User: What chemical problem does this site on the YdhG-like domain-containing protein from Mycoplasmatota pose for an antibody Fv?

Target: MNDVDLFLTELTPEAAARLSAILAHMRANHPELRDGLYYGMPAWRIGKYDFIAFSFHAAHYTLHTLDFDFLETIRARHPKAKFGKGSYRIKYQDEPASAELPMILDDLVRRMPLR

Starting Fv: VH: QVQLPESGPRLVKPSETLSLTCSVSGEPINYVQNTWTWIRQHPGKGLEWIGNIKILEDTYYSPSLKTRLTISIDTSKNQFYLRLNSATAADTAVYYCARLKIDYYARKTPRGDMGVWGQGTTVTVSS VL: DIVMTQSPLSLPVTPGEPASISCRSSQSLLDDDGYTYLDWYLQKPGQSPQLLIYLVSNRDSGVPDRFSGSGSGTYFTLKISRVEAEDVGVYYCMQRVEEIITFGQGTKVEIK

The predicted pose of the binder on its target:
């Protein structure tokens, strides 16, 4: 129906399962943030610099944020995971990392300037 | 179809900033899958990676240059930039912009549609 | 950083004969998606580098079938079955497994 729902139909089953879980969590727990596409990625944003976005790849999906300090807290818990300056890779096969994601999302939303 | 012309001053004085522009045509620069790259080649030497930028200022720099190096992107102009501060004669080289890596979308098989280079621009650092 | 080491660094060849260039990486170039991210580039004199082989063994469009790539893990080979005069230049292996890209030192192929 919306752009992210259409995006979901184009993903592989594994990627679609991860995005579906993220959507369900965000819509249930953070309804004040509307999901949409930002640079072709499913995203929740307040402005140009305050967003949470996901990209989906063959073997992993990636969390994107400009909250660099918060990403460092994830790096401390996942020292073997792959990080960019504003990105955190989650392998599809890493079930514990995916299971942690709802808590990460809640923390990221709490750090946004409007809640 | 993707073209990556480099531009900027060909002569830079020592201690000044070396600044180059890569103008991307044939594809939007802001696709998250694309990695945009600066490479240089000293006279008679091999290829030296300088750094990468992905969208949203996701940058990676060569350790030997990172204290002097800034790579940035302007999505409205479809351009990315190289700034190398405190230039010395050792920075004299041909500078290339390139796209050497694409992170393929979940359903896509990796293919050979990366590997695009600019024509290169010679920068001389001399008084 | 993944270090890429090429051998030989200089390769004088006679036209019509085979040539072989090796590339060794300091760690595996196999990614979690099952692909090995090792490419070969040729820089002809006075030109920008051009892609020859991607993902170990796939020839780029328009690359003659006398060029072939092979290898796995940390050891890779580019072969030219019958060298032609137009094949002179510097050959580079390159890895793109991680966000940092690295090149081999280059192998200069020249007619002797």
């Amino acid at each position: 129906m919306n752009d992210v729902d259409l995006f979901l139909t184009e993903l592989t089953p594994e990627a679609a399962a991860r995005l579906s879980a993220i959507l369900a969590h965000m819509r249930a727990n953070h309804p004040e943030l509307r999901d949409g596409l930002y640079y072709g990625m499913p995203a929740w944003r307040i402005g140009k610099y305050d967003f949470i976005a996901f990209s989906f790849h063959a073997a992993h999906y990636t969390l994107h944020t400009l909250d660099f300090d918060f990403l460092e807290t994830i790096r401390a818990r996942h020292p073997k995971a792959k990080f960019g300056k504003g990105s955190y890779r989650i392998k599809y096969q890493d079930e514990p990392a995916s299971a942690e994601l709802p808590m990460i999302l809640d923390d990221l939303v709490r750090r946004m300037p409007l809640r | 179809q993707v073209q990556l012309p480099e531009s900027g001053p060909r002569l830079v004085k020592p201690s000044e900033t070396l600044s180059l522009t890569c103008s991307v045509s044939g594809e939007p620069i802001n696709y998250v899958q694309n990695t945009w790259t600066w490479i240089r080649q000293h006279p008679g030497k091999g290829l030296e990676w300088i750094g990468n930028i992905k969208i949203l200022e996701d940058t990676y720099y060569s350790p030997s240059l990172k204290t002097r190096l800034t790579i940035s992107i302007d999505t409205s102009k479809n351009q990315f930039y190289l700034r190398l501060n405190s230039a010395t004669a050792a920075d004299t080289a041909v500078y290339y912009c390139a796209r050497l890596k694409i992170d393929y979308y979940a359903r896509k098989t990796p293919r050979g549609d990366m590997g695009v280079w600019g024509q290169g621009t010679t920068v001389t650092v001399s008084s | 950083d993944i270090v890429m080491t090429q051998s030989p660094l200089s390769l004088p060849v006679t036209p019509g004969e085979p040539a072989s260039i090796s590339c060794r990486s300091s760690q595996s170039l196999l990614d979690d998606d099952g692909y090995t991210y090792l490419d070969w580039y040729l820089q002809k004199p006075g030109q920008s580098p051009q892609l020859l082989i991607y993902l170990v063994s796939n020839r780029d469009s328009g690359v003659p079938d006398r060029f072939s790539g092979s290898g796995s893990g940390t050891y890779f080979t580019l072969k030219i079955s019958r060298v032609e005069a137009e094949d002179v230049g510097v050959y580079y292996c390159m890895q793109r497994v991680e966000e940092i890209i690295t090149f081999g030192q280059g192998t200069k192929v020249e007619i002797k």

Reply: The site mixes aromatic and other nonpolar side chains with lysines, arginine, glutamate and exposed backbone. A binder has to cover the greasy parts while finding partners for the polar groups it buries. All structures and binding effects here are computed, not measured. H: and L: mark heavy- and light-chain residues, numbered sequentially along each chain; target residues have no prefix.

User: Does H:L56->E give the target a stronger partner than the starting design?

Reply: No, a weaker one is predicted. H:L56, in CDR-H2, rests against Y39 and F51, whereas the glutamate variant has no reliable pose. Burying a charge against those rings is probably costly.

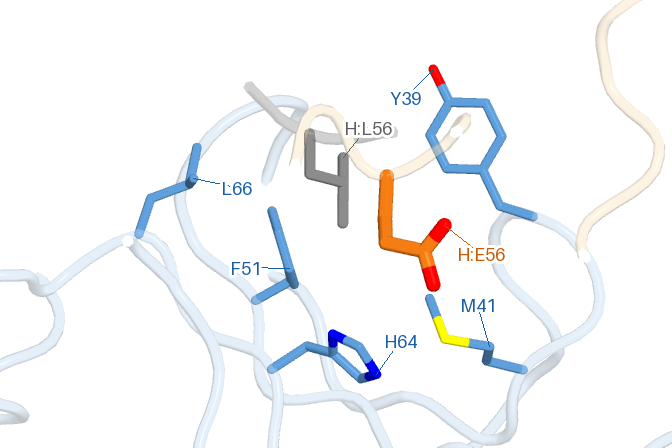
H:L56->E overlaid on the earlier pose near Y39 and F51, with the old side chain gray, the new one orange and target residues blue. Here and below, any dashes link polar atoms that lie close in one sampled model; the discussion ignores those that don't recur across predictions.

User: Which direction does affinity move with H:D103->N?

Reply: Downward, in the prediction. This CDR-H3 aspartate only grazes H57 and R89, and the variant cannot be placed with confidence. Lost attraction to R89 may contribute, but such faint contacts do not establish that the position needs a charge.

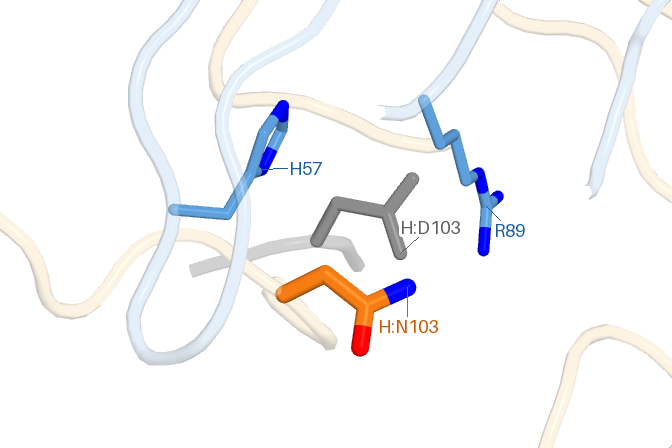
H:D103->N beside H57 and R89.

User: Up, down or flat: binding after H:I55->L/H:Y105->F/H:A106->P?

Reply: Down, as modelled. Originally H:I55 lies against Y39, H:Y105 against F7, and H:A106 against F56 and H57, with a backbone hydrogen bond to F56. The variant's pose is uncertain. Proline could distort CDR-H3, but no single mutation can be blamed.

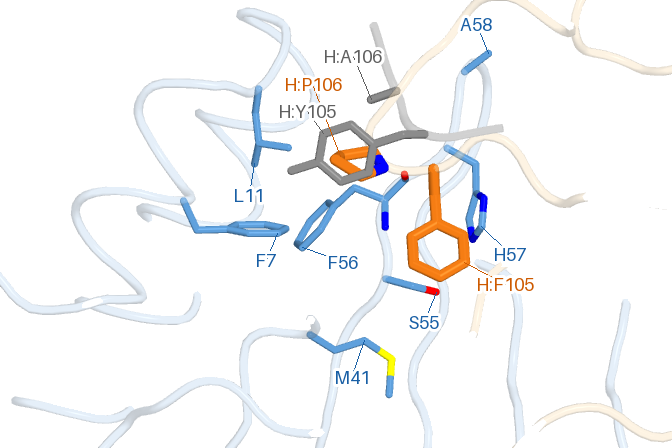
H:Y105->F and H:A106->P overlaid on the earlier pose near F7, F56 and H57.

User: Does the L:D32->Y variant bind more tightly or more loosely than the running best?

Reply: More loosely, by prediction. L:D32, in CDR-L1, forms a salt bridge with K91. Tyrosine offers bulk without the charge, which may be why no dependable pose emerges.

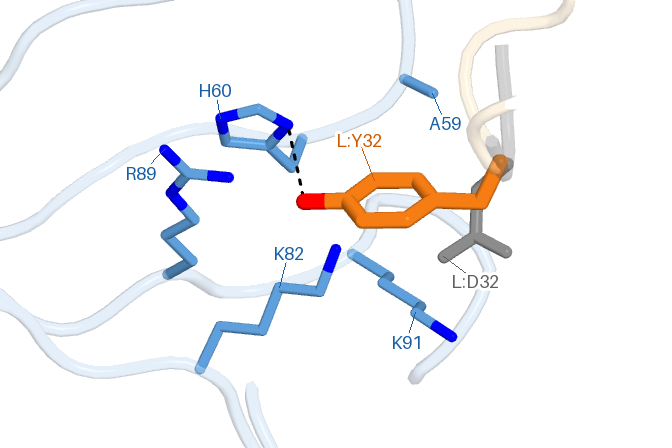
L:D32->Y near K82, R89 and K91.

User: Does H:V32->L/H:K101->G/H:A106->I make the association less stable?

Reply: Yes, the computed association is less stable. H:V32, in CDR-H1, touches M41, and H:K101 sits near the like-charged R89. Glycine should relieve that repulsion, yet the variant has no trustworthy placement. The larger side chains at H:32 and H:106 might crowd the target, though the effects cannot be separated.

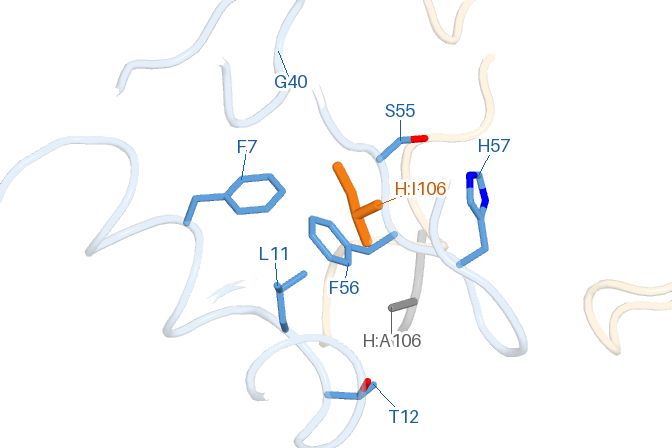
H:A106->I near F56 and H57.

User: Does H:A106->Q make a stronger partner?

Reply: No, the prediction is a weaker one, again without a settled pose. This time alanine is replaced alone. Its snug position against F56 and H57 seems to leave little room, which also fits the proline and isoleucine variants.

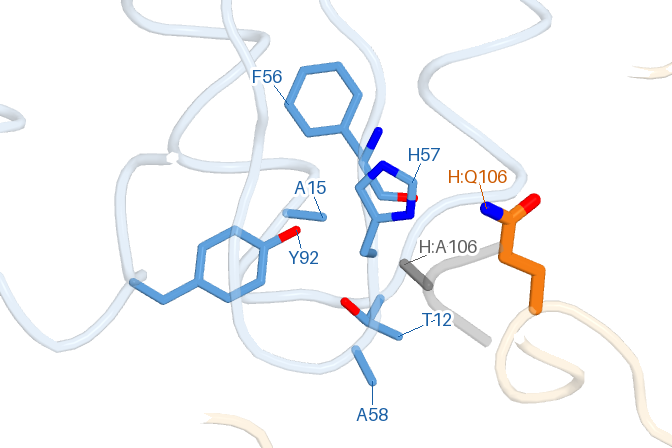
H:A106->Q overlaid on the earlier pose near T12, F56 and H57.

User: Which way does affinity go with H:R107->Q?

Reply: Nowhere; predicted affinity stays about the same. Arginine lies along E10, L11 and T12, which glutamine merely brushes. H:Y105 gains contact with S55, while H:D58 loses its packing against G84 and its hydrogen bond to S87. Arginine appears dispensable here, and the starting design remains the running best.

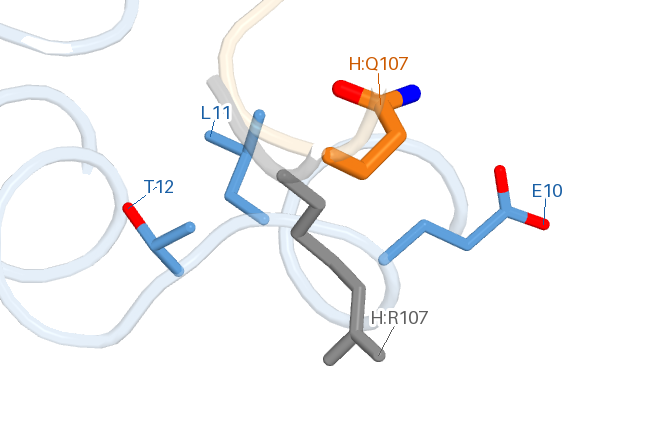
H:R107->Q beside E10, L11 and T12.

User: Binding after H:Y105->E: up, down or flat?

Reply: Up, in the model, making this the running best. Glutamate gives up tyrosine's contact with F7 and only skims F56, H57 and A58. Around it, new hydrogen bonds reach the target backbone: H:Y104 to A58, H:A106 to T12 and H:K108 to T9. The benefit probably comes from CDR-H3 settling differently.

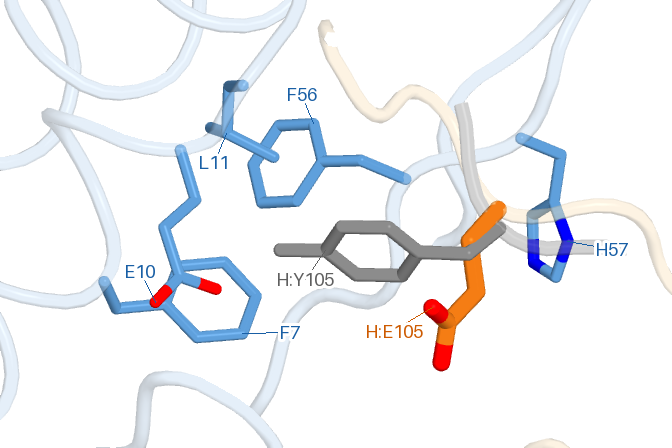
H:Y105->E near F7, F56 and H57.

User: Is binding tighter or looser with H:Y104->G?

Reply: Tighter, as computed, so the mutation is kept. The tyrosine's backbone hydrogen-bonds to H57 and A58, while glycine hardly touches either. Instead, H:D103 takes over the backbone pairing with A58 and packs against H60. Glycine's flexibility may let its neighbor move closer.

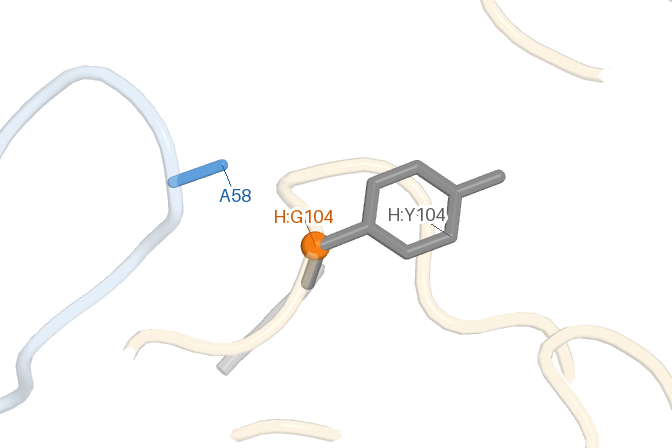
H:Y104->G beside A58.

User: Does H:T35->V destabilize the association?

Reply: Yes, it is predicted to, so threonine stays. Neither residue at this CDR-H1 position keeps a steady contact with the target, so the contacts do not explain the result.

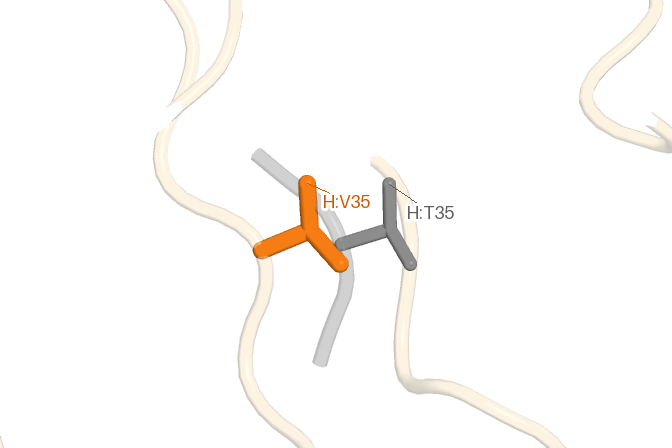
H:T35->V, with no target residue close enough to draw.

User: Does H:D103->F/H:R107->L/L:Y35->D give the target a stronger partner?

Reply: Yes, a stronger one is predicted, and all three carry forward. By now H:D103 has a salt bridge to R89 and a backbone bond to A58. Phenylalanine loses both but packs against H57, H60 and R89, and H:G104 picks up the A58 bond. An aromatic face can stack with histidine and arginine, something the earlier asparagine does less well.

H:L107 trades arginine's salt bridge with E10 for packing, and L:D35 touches A59 more lightly than tyrosine does. Elsewhere, H:E57 gains a hydrogen bond to the K85 backbone, H:Q33 loses its bonds to F56 and H57, and H:K54 no longer sits near the like-charged R89. The credit belongs to the combination.

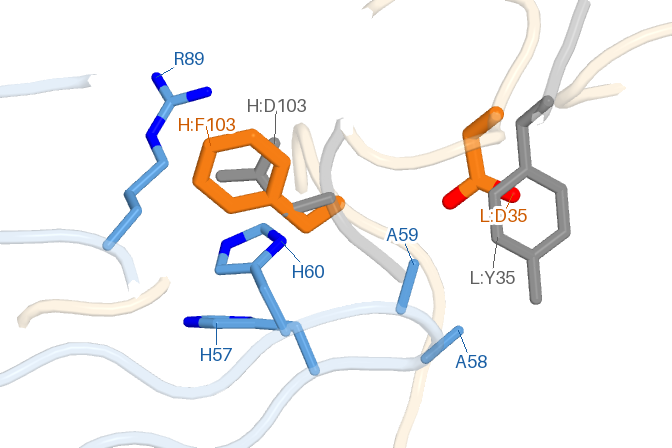
H:D103->F and L:Y35->D near H57, A59, H60 and R89.

User: Where does affinity move with H:K108->S?

Reply: Sharply downward, in the prediction. The lysine hydrogen-bonds to the T9 backbone and lies along E10 and L11. Serine keeps the backbone pairing with E10 and adds a hydrogen bond there, but loses the T9 bond and the packing. The H:E57 bond to K85 also disappears. Lysine's reach probably matters, and its charge may suit the end of this helix.

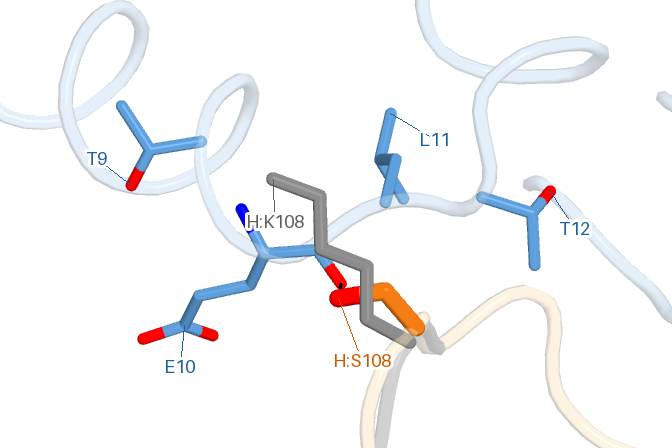
H:K108->S beside T9, E10 and L11.

User: Up, down or flat with L:G34->E?

Reply: Up, as modelled, giving a new running best. This CDR-L1 glycine has no steady target contact, while glutamate reaches the edge of A59, H60 and K91. Attraction to the nearby lysine is plausible, although no salt bridge appears.

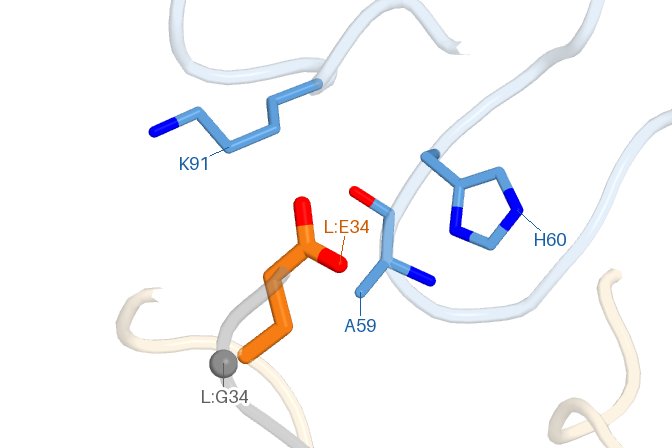
L:G34->E near A59, H60 and K91.

User: Does L:D35->K bind more tightly or more loosely?

Reply: Far more loosely, by prediction. Aspartate just grazes A58 and A59, whereas lysine packs against A59. The L:D32 salt bridge to K91 and the H:Q33 bond to F56 return, but H:E57 loses its bond to K85. These contacts do not account for so large a drop; a positive charge may be unwelcome facing a surface that carries K82, R89 and K91.

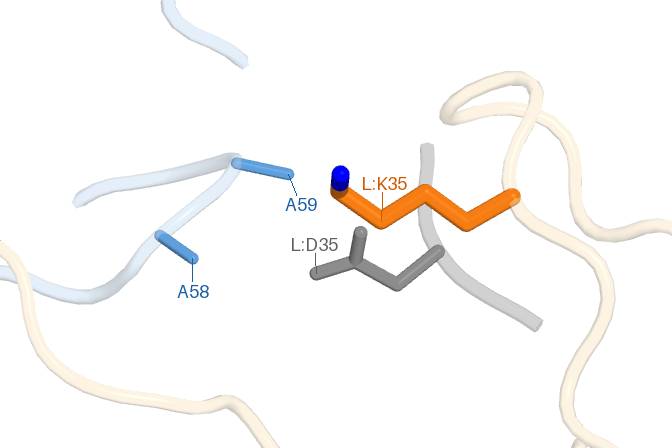
L:D35->K beside A58 and A59.

User: Which design comes out best overall?

Reply: The one carrying H:D103->F/H:Y104->G/H:Y105->E/H:R107->L/L:G34->E/L:Y35->D. It is predicted to bind far better than the start, with a confidently modelled interface.

Final Fv: VH: QVQLPESGPRLVKPSETLSLTCSVSGEPINYVQNTWTWIRQHPGKGLEWIGNIKILEDTYYSPSLKTRLTISIDTSKNQFYLRLNSATAADTAVYYCARLKIFGEALKTPRGDMGVWGQGTTVTVSS VL: DIVMTQSPLSLPVTPGEPASISCRSSQSLLDDDEDTYLDWYLQKPGQSPQLLIYLVSNRDSGVPDRFSGSGSGTYFTLKISRVEAEDVGVYYCMQRVEEIITFGQGTKVEIK

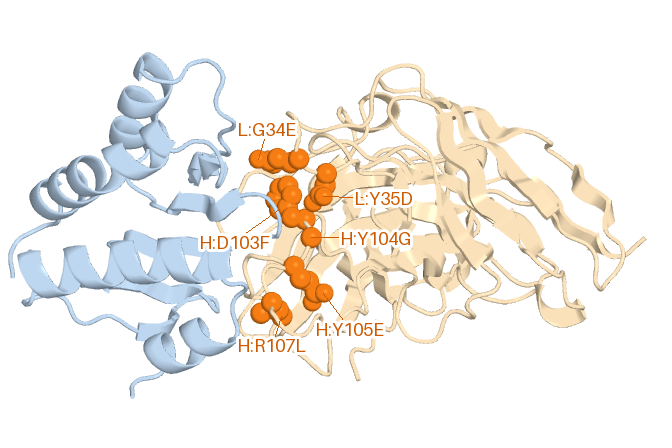
The final complex, with the target pale blue, the binder pale orange and side chains that differ from the start as orange spheres.

User: What does this target want from a binder?

Reply: The predictions favor nonpolar cover for Y39, F51 and M41, supplied by H:I55, H:L56 and H:V32. They favor a CDR-H3 that pairs with the target backbone at A58, T12 and E10, with glycine at H:104, glutamate at H:105, a small alanine at H:106 and a long lysine at H:108. Phenylalanine at H:103 fits against H57, H60 and R89, though its support comes only from a combined variant. H:107 is more tolerant, and H:R111 supplies a salt bridge to E10.

On the light chain, they favor acidic residues facing the basic patch: L:D31, L:E98 and L:E99 bridge to K82 and R89, and L:E34 lies near K91. They disfavor a charge at H:56, bulk at H:106, a short side chain at H:108, valine at H:35, tyrosine at L:32 and lysine at L:35.